A strand with exposed backbone is an awkward thing for a helix to bind. Its amides and carbonyls need hydrogen-bond partners, but a helix has spent most of its own internally and must work largely through side chains. The acyl-CoA thioesterase of Burkholderia ubonensis presents such a strand, together with a neighbouring helix and loops that mix hydrophobic and charged groups.

Target sequence: MKQGTILNISRRLVMSKDLNGSHRLFGGTILSWIDEQAYVEAISLLDADNVVTRYISEVEFISGAKVGDVVEVRTVFCKTGRTSITLKVEVFNFTTQKVIATANEVVMVNVDKSGLPLMCKQPHPSVNNDAS

Starting binder, a 70-residue helical miniprotein: SVDFDKLLRERLKKAGLENVSPETREQIEEMAKAVKEKIKLLGSEEEKQELAESMARNLVKVAEFFEANQ

Here is the predicted structure of the unmutated complex.
């Protein structure tokens, strides 16, 4: 898989529970969206039984959302290691056409029952970081 | 071992966010609980520290976002 390949895009409706008392999108909700999307992609791409978040780069919070907005959580493939995958995650407001937040580097690690890094079961030949 | 609450408090202080709104405080404390559970899932102390550092930075950004946007 080439660096920069766009992976899954998920969409969700912004609901009142996603906003704080000042009618602004919770930053914690944004972080949870990033983390959860990265988890889903890592499970699939690494063919892993269990993954954990090792690192999330500094998230840039750019804009917000209101009730009724449609948000897209977009993942882009960066690289794989022997036990890990690195992704870029972007939270985009489809309704306003503005970026809500970006995390340029989210690292998910395949782990054993003790939480120690575990080599992935399925090295994918076509994904051998074909960055040509 | 990693003391995430202390790390977060020190970083909030450095950012001038000691006295955030009650809503921001509650949000940050709830997130800190979730972060501590994620740190427990890592098996090495080095990885625990790395995650703790990255998440503390992100929680400061959350606090900044809330305070700047009312």
């Amino acid at each position: 898989m080439k660096q920069g390949t766009i992976l899954n895009i998920s969409r969700r409706l912004v609901m009142s529970k996603d906003l704080n008392g000042s009618h602004r999108l919770f930053g914690g909700t944004i972080l949870s969206w990033i983390d959860e999307q990265a988890y889903v992609e890592a499970i699939s791409l690494l063919d892993a039984d269990n993954v954990v978040t090792r690192y999330i780069s500094e998230v840039e919070f750019i804009s917000g959302a209101k009730v009724g907005d449609v948000v897209e959580v977009r993942t882009v493939f960066c690289k794989t290691g022997r036990t890990s995958i690195t992704l870029k995650v972007e939270v985009f407001n489809f309704t306003t056409q503005k970026v809500i937040a970006t995390a340029n580097e989210v690292v998910m690690v395949n782990v054993d029952k003790s939480g120690l890094p575990l080599m992935c079961k399925q090295p994918h030949p076509s994904v051998n970081n074909d960055a040509s | 071992s990693v003391d995430f609450d202390k790390l977060l408090r020190e970083r909030l202080k450095k950012a001038g966010l000691e006295n955030v709104s009650p809503e921001t405080r509650e949000q940050i404390e709830e997130m800190a609980k979730a972060v501590k559970e994620k740190i427990k899932l890592l098996g090495s102390e080095e990885e625990k520290q790395e995650l703790a550092e990255s998440m503390a930075r992100n929680l400061v950004k959350v606090a900044e976002f809330f305070e700047a946007n009312q």

The binder meets the target through its second and third helices and the loop between them. Each mutant is made from the incumbent, the best design so far, and compared with it. All structures and binding verdicts here are computed, and none is measured.

## Mutant 1: E50S/K61E

Both substitutions fall in the binder's third helix. Glu50 forms a salt bridge with target Arg54, while Lys61 pairs with target Glu58 and lies against Phe61. Following E50S/K61E, the binder is predicted to hold the target less tightly, and the starting design stays. The model cannot place this mutant reliably. Removing both ion pairs and setting an acid beside target Glu58 is a plausible cause, though the two effects cannot be separated.

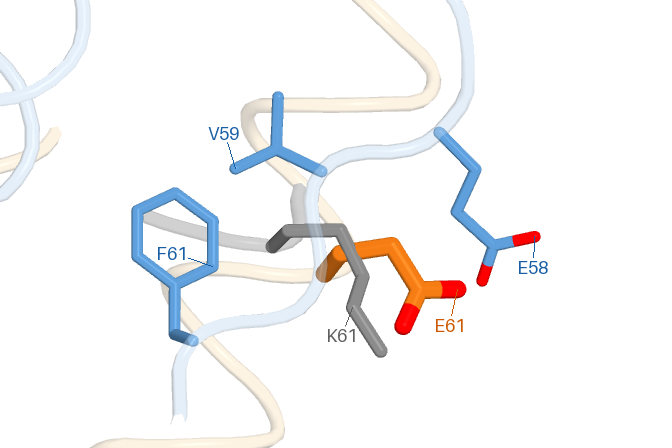
K61E near target Glu58, Val59 and Phe61, with the old side chain gray, the new one orange and target residues blue. Dashes in these pictures mark polar contacts in a single prediction; the discussion ignores those that don't recur across predictions.

## Mutant 2: K14E

Binder Lys14, in the first helix, has no consistent contact with the target. Carrying K14E, the binder is predicted to bind better, and it becomes the incumbent. Glu14 does not reach the target either. Elsewhere, binder Glu23 gains a hydrogen bond to the backbone of target Gly21, and binder Phe66 meets target Gly27. Any effect is presumably indirect, since no local contact explains it.

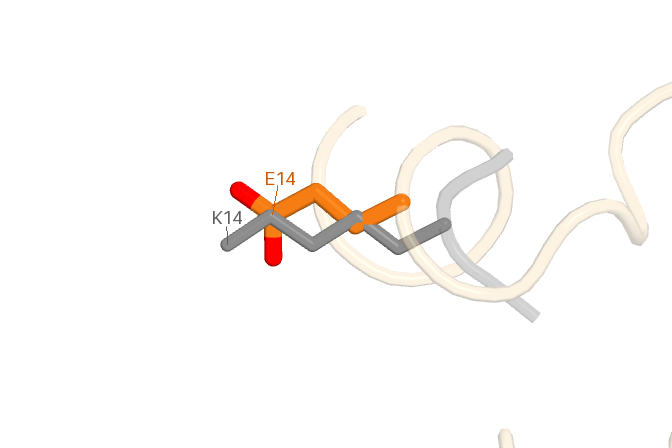
K14E, with no target residue close enough to be drawn.

## Mutant 3: Q27I/N69Q

Binder Gln27, in the second helix, rests on target Phe26 and hydrogen-bonds to the backbone of Gly27 and Gly28. Binder Asn69, near the C-terminus, has a backbone hydrogen bond with target Arg24. If Q27I/N69Q is engineered in, the target is expected to find the binder a far looser partner, and the pair is dropped. No convincing complex emerges. Isoleucine cannot supply glutamine's hydrogen bonds, although the longer amide at 69 may also contribute.

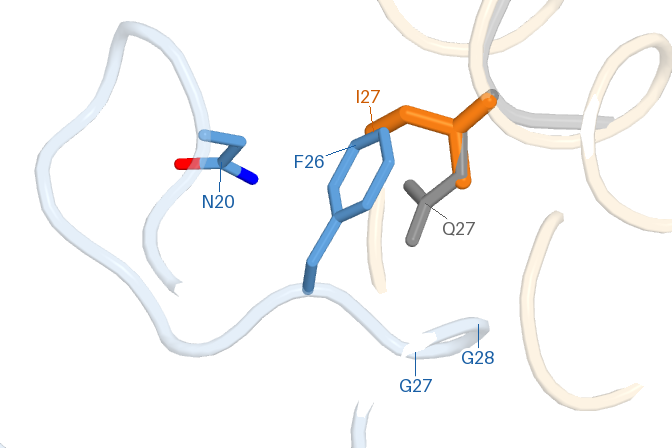
Q27I, laid onto the earlier design's pose, near target Asn20, Phe26, Gly27 and Gly28.

## Mutant 4: G43V

Binder Gly43, in the loop before the third helix, makes a main-chain hydrogen bond with target Gly115. Following G43V, modelled binding is weaker, so glycine stays. The valine touches target Gly115 and Leu116, but the hydrogen bond is gone. A branched residue probably cannot adopt the loop geometry that brings the two backbones together.

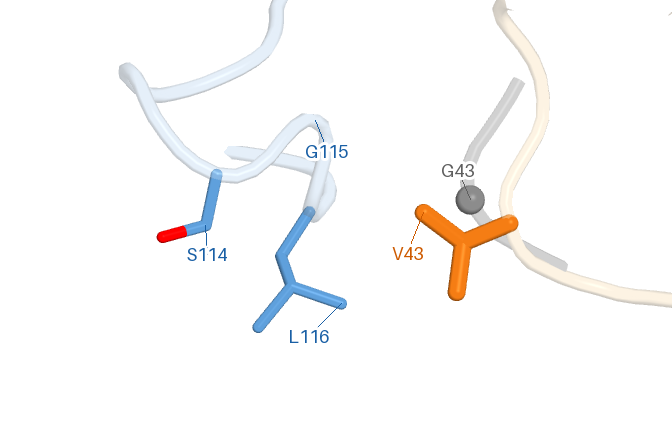
G43V beside target Ser114, Gly115 and Leu116.

## Mutant 5: L42N/N58W

Binder Leu42, in the same loop, leans on target Val52. Binder Asn58, midway along the third helix, hydrogen-bonds to the backbone of target Ile56, Ser57 and Val59. Carrying L42N/N58W, the binder is predicted to bind far worse and is set aside. Its position on the target becomes uncertain. A bulky indole is unlikely to reproduce the small amide's bonding, and asparagine is a poor hydrophobic partner for valine, so either change could be responsible.

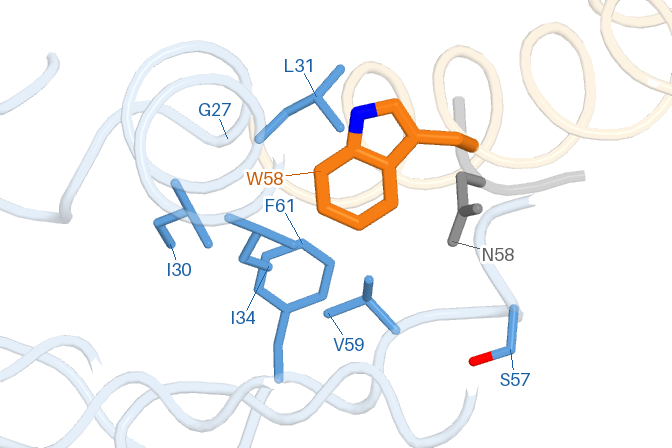
N58W among target Gly27, Ile30, Leu31, Ile34, Ser57, Val59 and Phe61.

## Mutant 6: K38Q/L42V

Binder Lys38, in the second helix, forms a salt bridge with target Asp35, and binder Leu42 covers target Val52. With K38Q/L42V engineered in, the target is expected to find a much looser partner, and the incumbent stands. There is no dependable docking to inspect. Glutamine gives up the charge and valine the reach, which together may loosen this end of the interface.

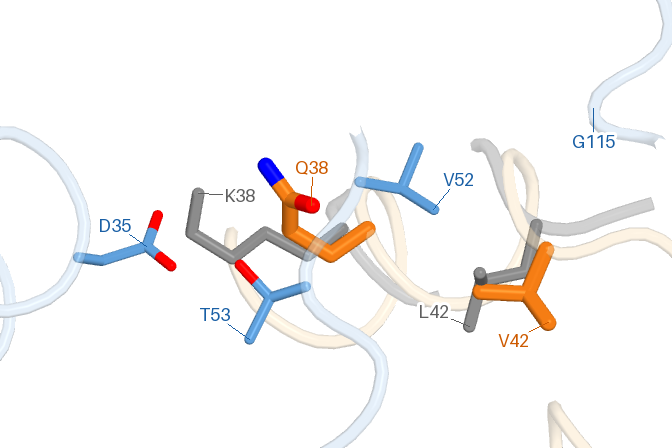
K38Q/L42V near target Asp35, Val52, Thr53 and Gly115.

## Mutant 7: Q27D/S54P

Binder Gln27 contacts target Phe26 and the backbone just beyond it, while binder Ser54, in the third helix, sits against target Tyr55. Following Q27D/S54P, predicted binding is far weaker, and neither change is kept. The model settles on no clear arrangement. Proline in mid-helix could distort the segment facing the strand, and aspartate is shorter than glutamine and lacks its hydrogen-bond donor.

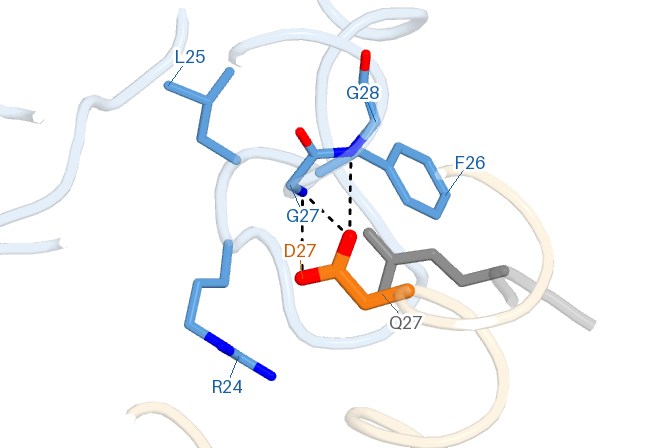
Q27D near target Arg24, Leu25, Phe26, Gly27 and Gly28.

## Mutant 8: E47K/N69Y

These substitutions lie at opposite ends of the third helix. Binder Glu47 touches target Arg54 and Pro117, and binder Asn69 has its backbone hydrogen bond with target Arg24. Carrying E47K/N69Y, the binder fares far worse in the prediction and is discarded. Lys47 brings a positive charge close to target Arg54. Tyr69 lies against target Arg24 and bonds to the Gly64 backbone, while binder Gln27 loses its bond to target Gly27. Repulsion is the obvious suspect, though it is not tested alone.

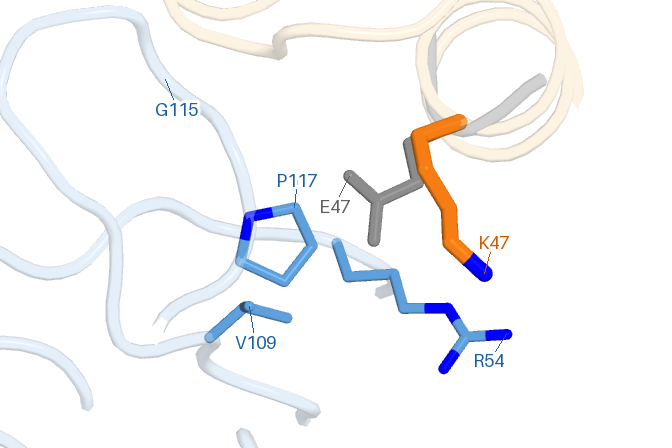
E47K near target Arg54, Val109, Gly115 and Pro117.

## Mutant 9: M31Q/F65Y

Binder Met31, in the second helix, lies over target Gly27, Gly28 and Leu31. Binder Phe65, in the third, meets target Phe61. If M31Q/F65Y is introduced, the target is predicted to find the binder a tighter partner, and this becomes the incumbent. Gln31 hydrogen-bonds to the backbone of target Gly28, and Tyr65 keeps the aromatic contact. Binder Glu23, Gln27 and Val62 gain contacts with target Phe26, Gly28 and Leu31 respectively, although binder Asn69 loses its bond to Arg24. Closer seating around the target helix may explain the gain, which belongs to the pair.

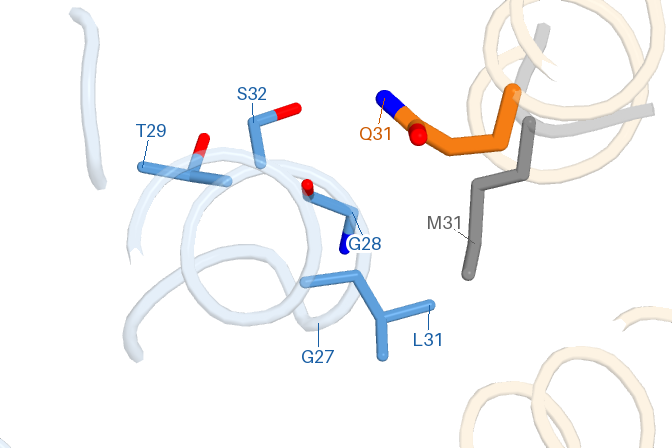
M31Q beside target Gly27, Gly28, Thr29, Leu31 and Ser32.

## Mutant 10: S54D

Binder Ser54 touches target Tyr55 and now also hydrogen-bonds to the backbone of Ile56. Following S54D, the binder is expected to bind much less tightly, so serine remains. No trustworthy placement is found. The serine hydroxyl is small and can donate a hydrogen bond, whereas a carboxylate cannot donate and would probably be costly to bury against the strand.

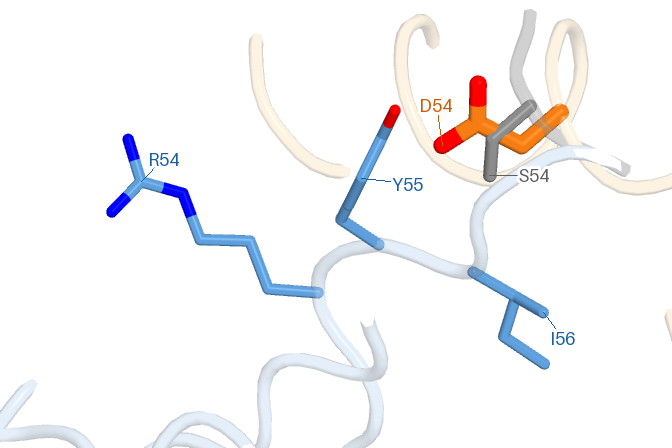
S54D against target Arg54, Tyr55 and Ile56.

## Mutant 11: N58I/K61L

Binder Asn58 bonds to the target's strand backbone and touches Leu31. One turn along, binder Lys61 contacts target Glu58 and Phe61. Carrying N58I/K61L, the binder is predicted to bind far worse, and the incumbent is unchanged. The complex is too uncertain to read. Hydrophobic replacements would leave both the backbone and the acid without partners, consistent with the earlier losses involving these positions.

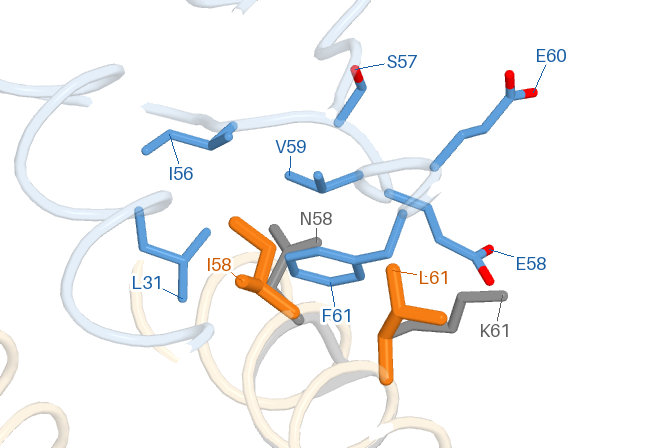
N58I/K61L, laid onto the earlier design's pose, near target Leu31 and the stretch from Ile56 to Phe61.

## Mutant 12: I39L/F66D

Binder Ile39, in the second helix, makes no lasting target contact. Binder Phe66, late in the third, spreads across target Asn20 and Arg24 through Gly27. With I39L/F66D engineered in, the target is predicted to find a far tighter partner, and the mutant takes over as incumbent.

Leu39 still stays off the target. Asp66 touches target Phe26 and hydrogen-bonds to the Gly27 backbone, while binder Gln27 gives up its bonds to Gly27 and Gly28. Binder Leu51 gains a main-chain hydrogen bond with target Arg54, and binder Met55 and Val62 reach target Leu31 and Gly28 respectively. Backbone amides at the start of a helix often welcome a carboxylate, so Asp66 may be capping the target helix. Leu39 could also help by adjusting the binder's own packing.

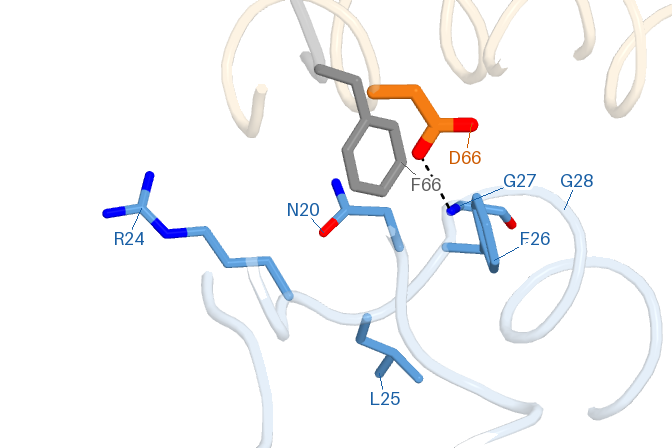
F66D near target Asn20 and the stretch from Arg24 to Gly28.

## Mutant 13: S54M/R57S

Binder Ser54 contacts target Tyr55 and the Ile56 backbone, and binder Arg57 only grazes Tyr55. Following S54M/R57S, computed binding is weaker, and the pair is not kept. Met54 stretches across target Tyr55, Ser57 and Glu58 without the hydrogen bond, and binder Ser57 loses touch with the target. Binder Leu42, Gly43 and Leu51 also lose their links to target Val52, Gly115 and Thr53 respectively. The larger side chain may prop this end of the binder away.

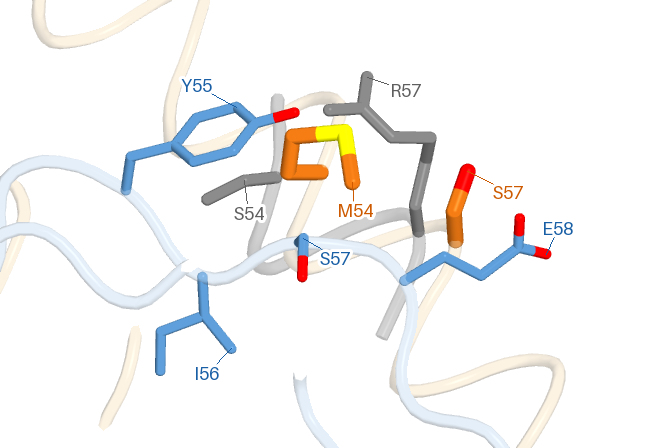
S54M/R57S beside target Tyr55, Ile56, Ser57 and Glu58.

## Mutant 14: L41V/Q70R

Binder Leu41, at the end of the second helix, touches target Val52, and the terminal Gln70 brushes target Asn20 and Ser22. Carrying L41V/Q70R, the binder is predicted to bind like the incumbent, which is retained. Val41 still reaches target Val52. Binder Arg70 and Asn69 gain backbone hydrogen bonds with target Arg24, and binder Lys38 meets target Thr53. These peripheral additions apparently bring no net benefit.

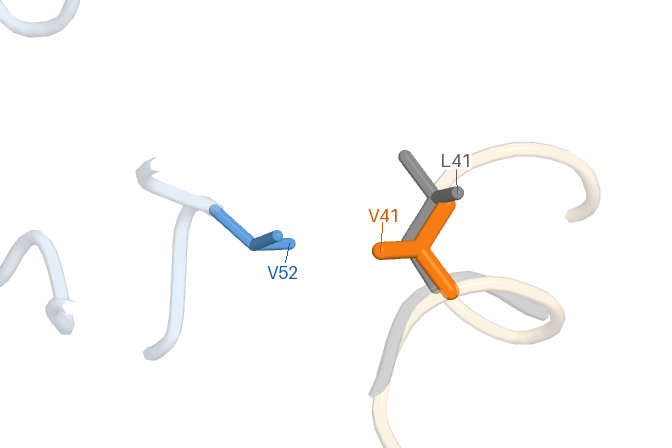
L41V beside target Val52.

## Mutant 15: E23F/N69Y

Binder Glu23, early in the second helix, touches target Asn20 and Phe26 and bonds to the Gly21 backbone. Binder Asn69 now has a backbone hydrogen bond with target Asn20 and rests on Arg24. If E23F/N69Y is built in, the target is expected to find a looser partner, so both are dropped. Phe23 touches only target Gly21, and Tyr69 only Arg24. Binder Gln27 regains contact with target Gly28, but that and the two rings seem a poor exchange for hydrogen bonds to this polar loop.

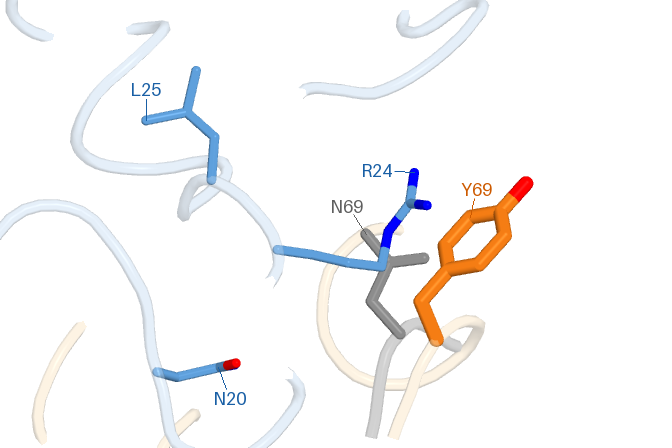
N69Y near target Asn20, Arg24 and Leu25.

## Mutant 16: R57E/D66Y

Binder Arg57 sits at the fringe of target Tyr55, while binder Asp66 contacts target Phe26 and the Gly27 backbone. Following R57E/D66Y, the binder is predicted to hold the target far less tightly and is rejected. The model finds no secure fit. Losing the proposed helix cap could matter, but phenylalanine at 66 allowed a complex earlier, so the ring alone may not explain this. The charge reversal at 57 may share responsibility.

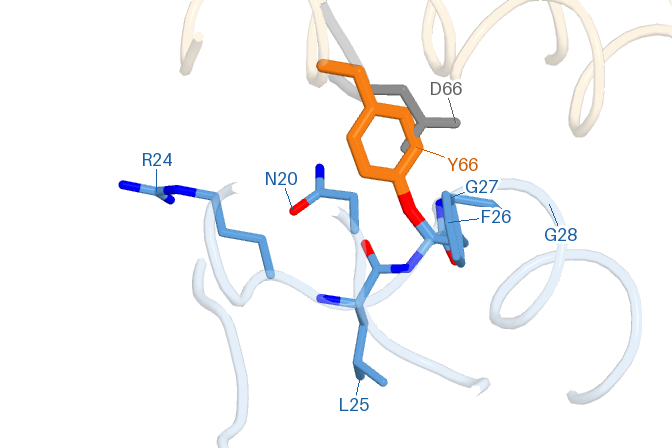
D66Y near target Asn20 and the stretch from Arg24 to Gly28.

## Mutant 17: E50P

Binder Glu50 pairs with target Arg54 and touches Tyr55. Carrying E50P, the binder is expected to bind about as well as the incumbent, which stays. Pro50 rests against target Arg54 without a salt bridge, and binder Glu47 loses its packing against that arginine. This ion pair looks dispensable here, which points tentatively to K61E as the cause of the first mutant's loss.

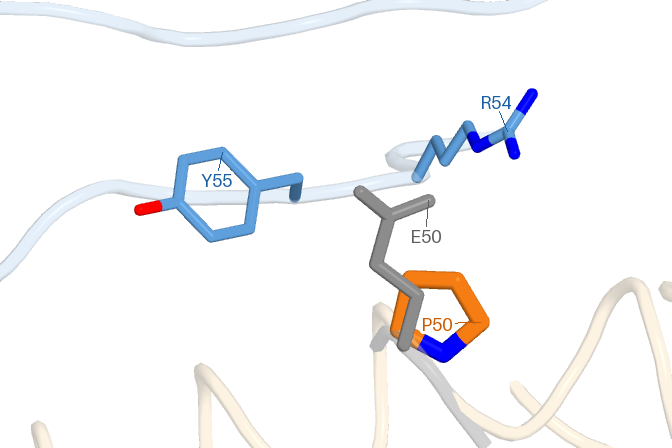
E50P beside target Arg54 and Tyr55.

## Mutant 18: Q31A

Binder Gln31 lies against target Gly28, hydrogen-bonding to its backbone and to Ser32. If Q31A is engineered in, the target is predicted to find an essentially unchanged partner, and glutamine is kept. Ala31 makes no steady contact, and binder Asn58 loses touch with target Leu31. The glutamine's bonds evidently add little, so the earlier gain from M31Q/F65Y may have come from removing methionine or adding tyrosine.

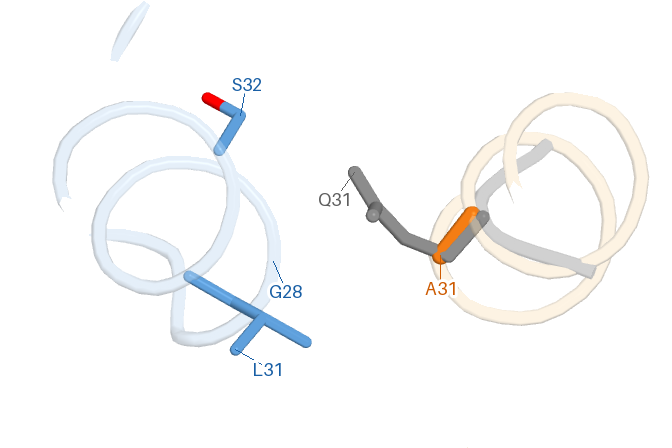
Q31A near target Gly28, Leu31 and Ser32.

## Mutant 19: L51E

Binder Leu51, in the third helix, lies against target Thr53 and Arg54 and shares a main-chain hydrogen bond with the latter. Following L51E, predicted binding is far weaker, and leucine stays. Glu51 touches the same residues but loses the hydrogen bond and forms no salt bridge. Binder Gln31 also loses its bond to target Ser32, and binder Glu50 its contact with target Tyr55. Despite the nearby arginine, this spot probably buries the carboxylate without compensation.

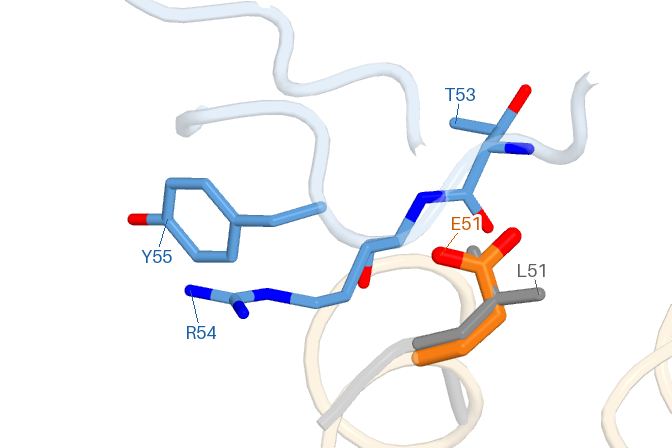
L51E against target Thr53, Arg54 and Tyr55.

## What the target asks of a binder

The best design is mutant 12, which carries K14E/M31Q/I39L/F65Y/F66D and is predicted to bind far better than the start, with a confidently modelled interface.

Final sequence: SVDFDKLLRERLKEAGLENVSPETREQIEEQAKAVKEKLKLLGSEEEKQELAESMARNLVKVAEYDEANQ

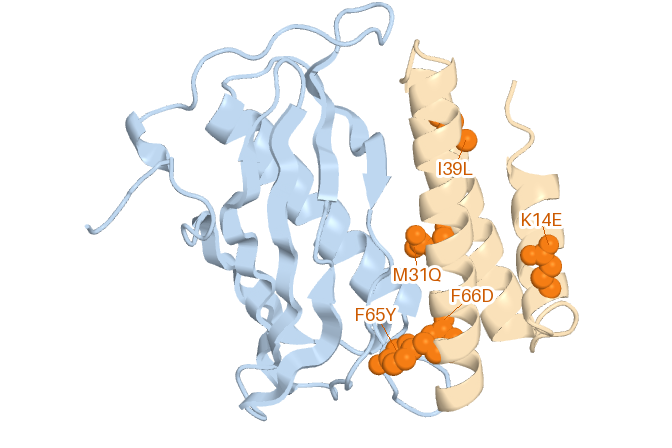
The final complex, with the target pale blue, the binder pale orange and side chains that differ from the start as orange spheres.

The predictions favor a helix laid closely along the target's strand from Thr53 to Val59. On the binder, that means hydrophobic Leu51, small Ser54 and the amide of Asn58, all hydrogen-bonded to the strand backbone, with Gly43 letting the loop meet target Gly115. Single substitutions support positions 43, 51 and 54, whereas most other preferences rest on paired changes or on contacts alone.

Around this core, the models favor binder Asp66 at the start of the target helix, Tyr65 against target Phe61, and Met55, Val62 and Leu42 for hydrophobic packing. Binder Glu23, Gln27 and Asn69 suit the loop from target Asn20 to Phe26. Binder Lys38, Glu47 and Lys61 complement target Asp35, Arg54 and Glu58 respectively. Binder positions 31, 41, 50 and 70 tolerate the changes tried.

The predictions argue against acids at binder positions 51 and 54, bulk at 43, 54 or 58, like charges facing target Arg54 or Glu58, and trading well-placed backbone hydrogen bonds for hydrophobic surface.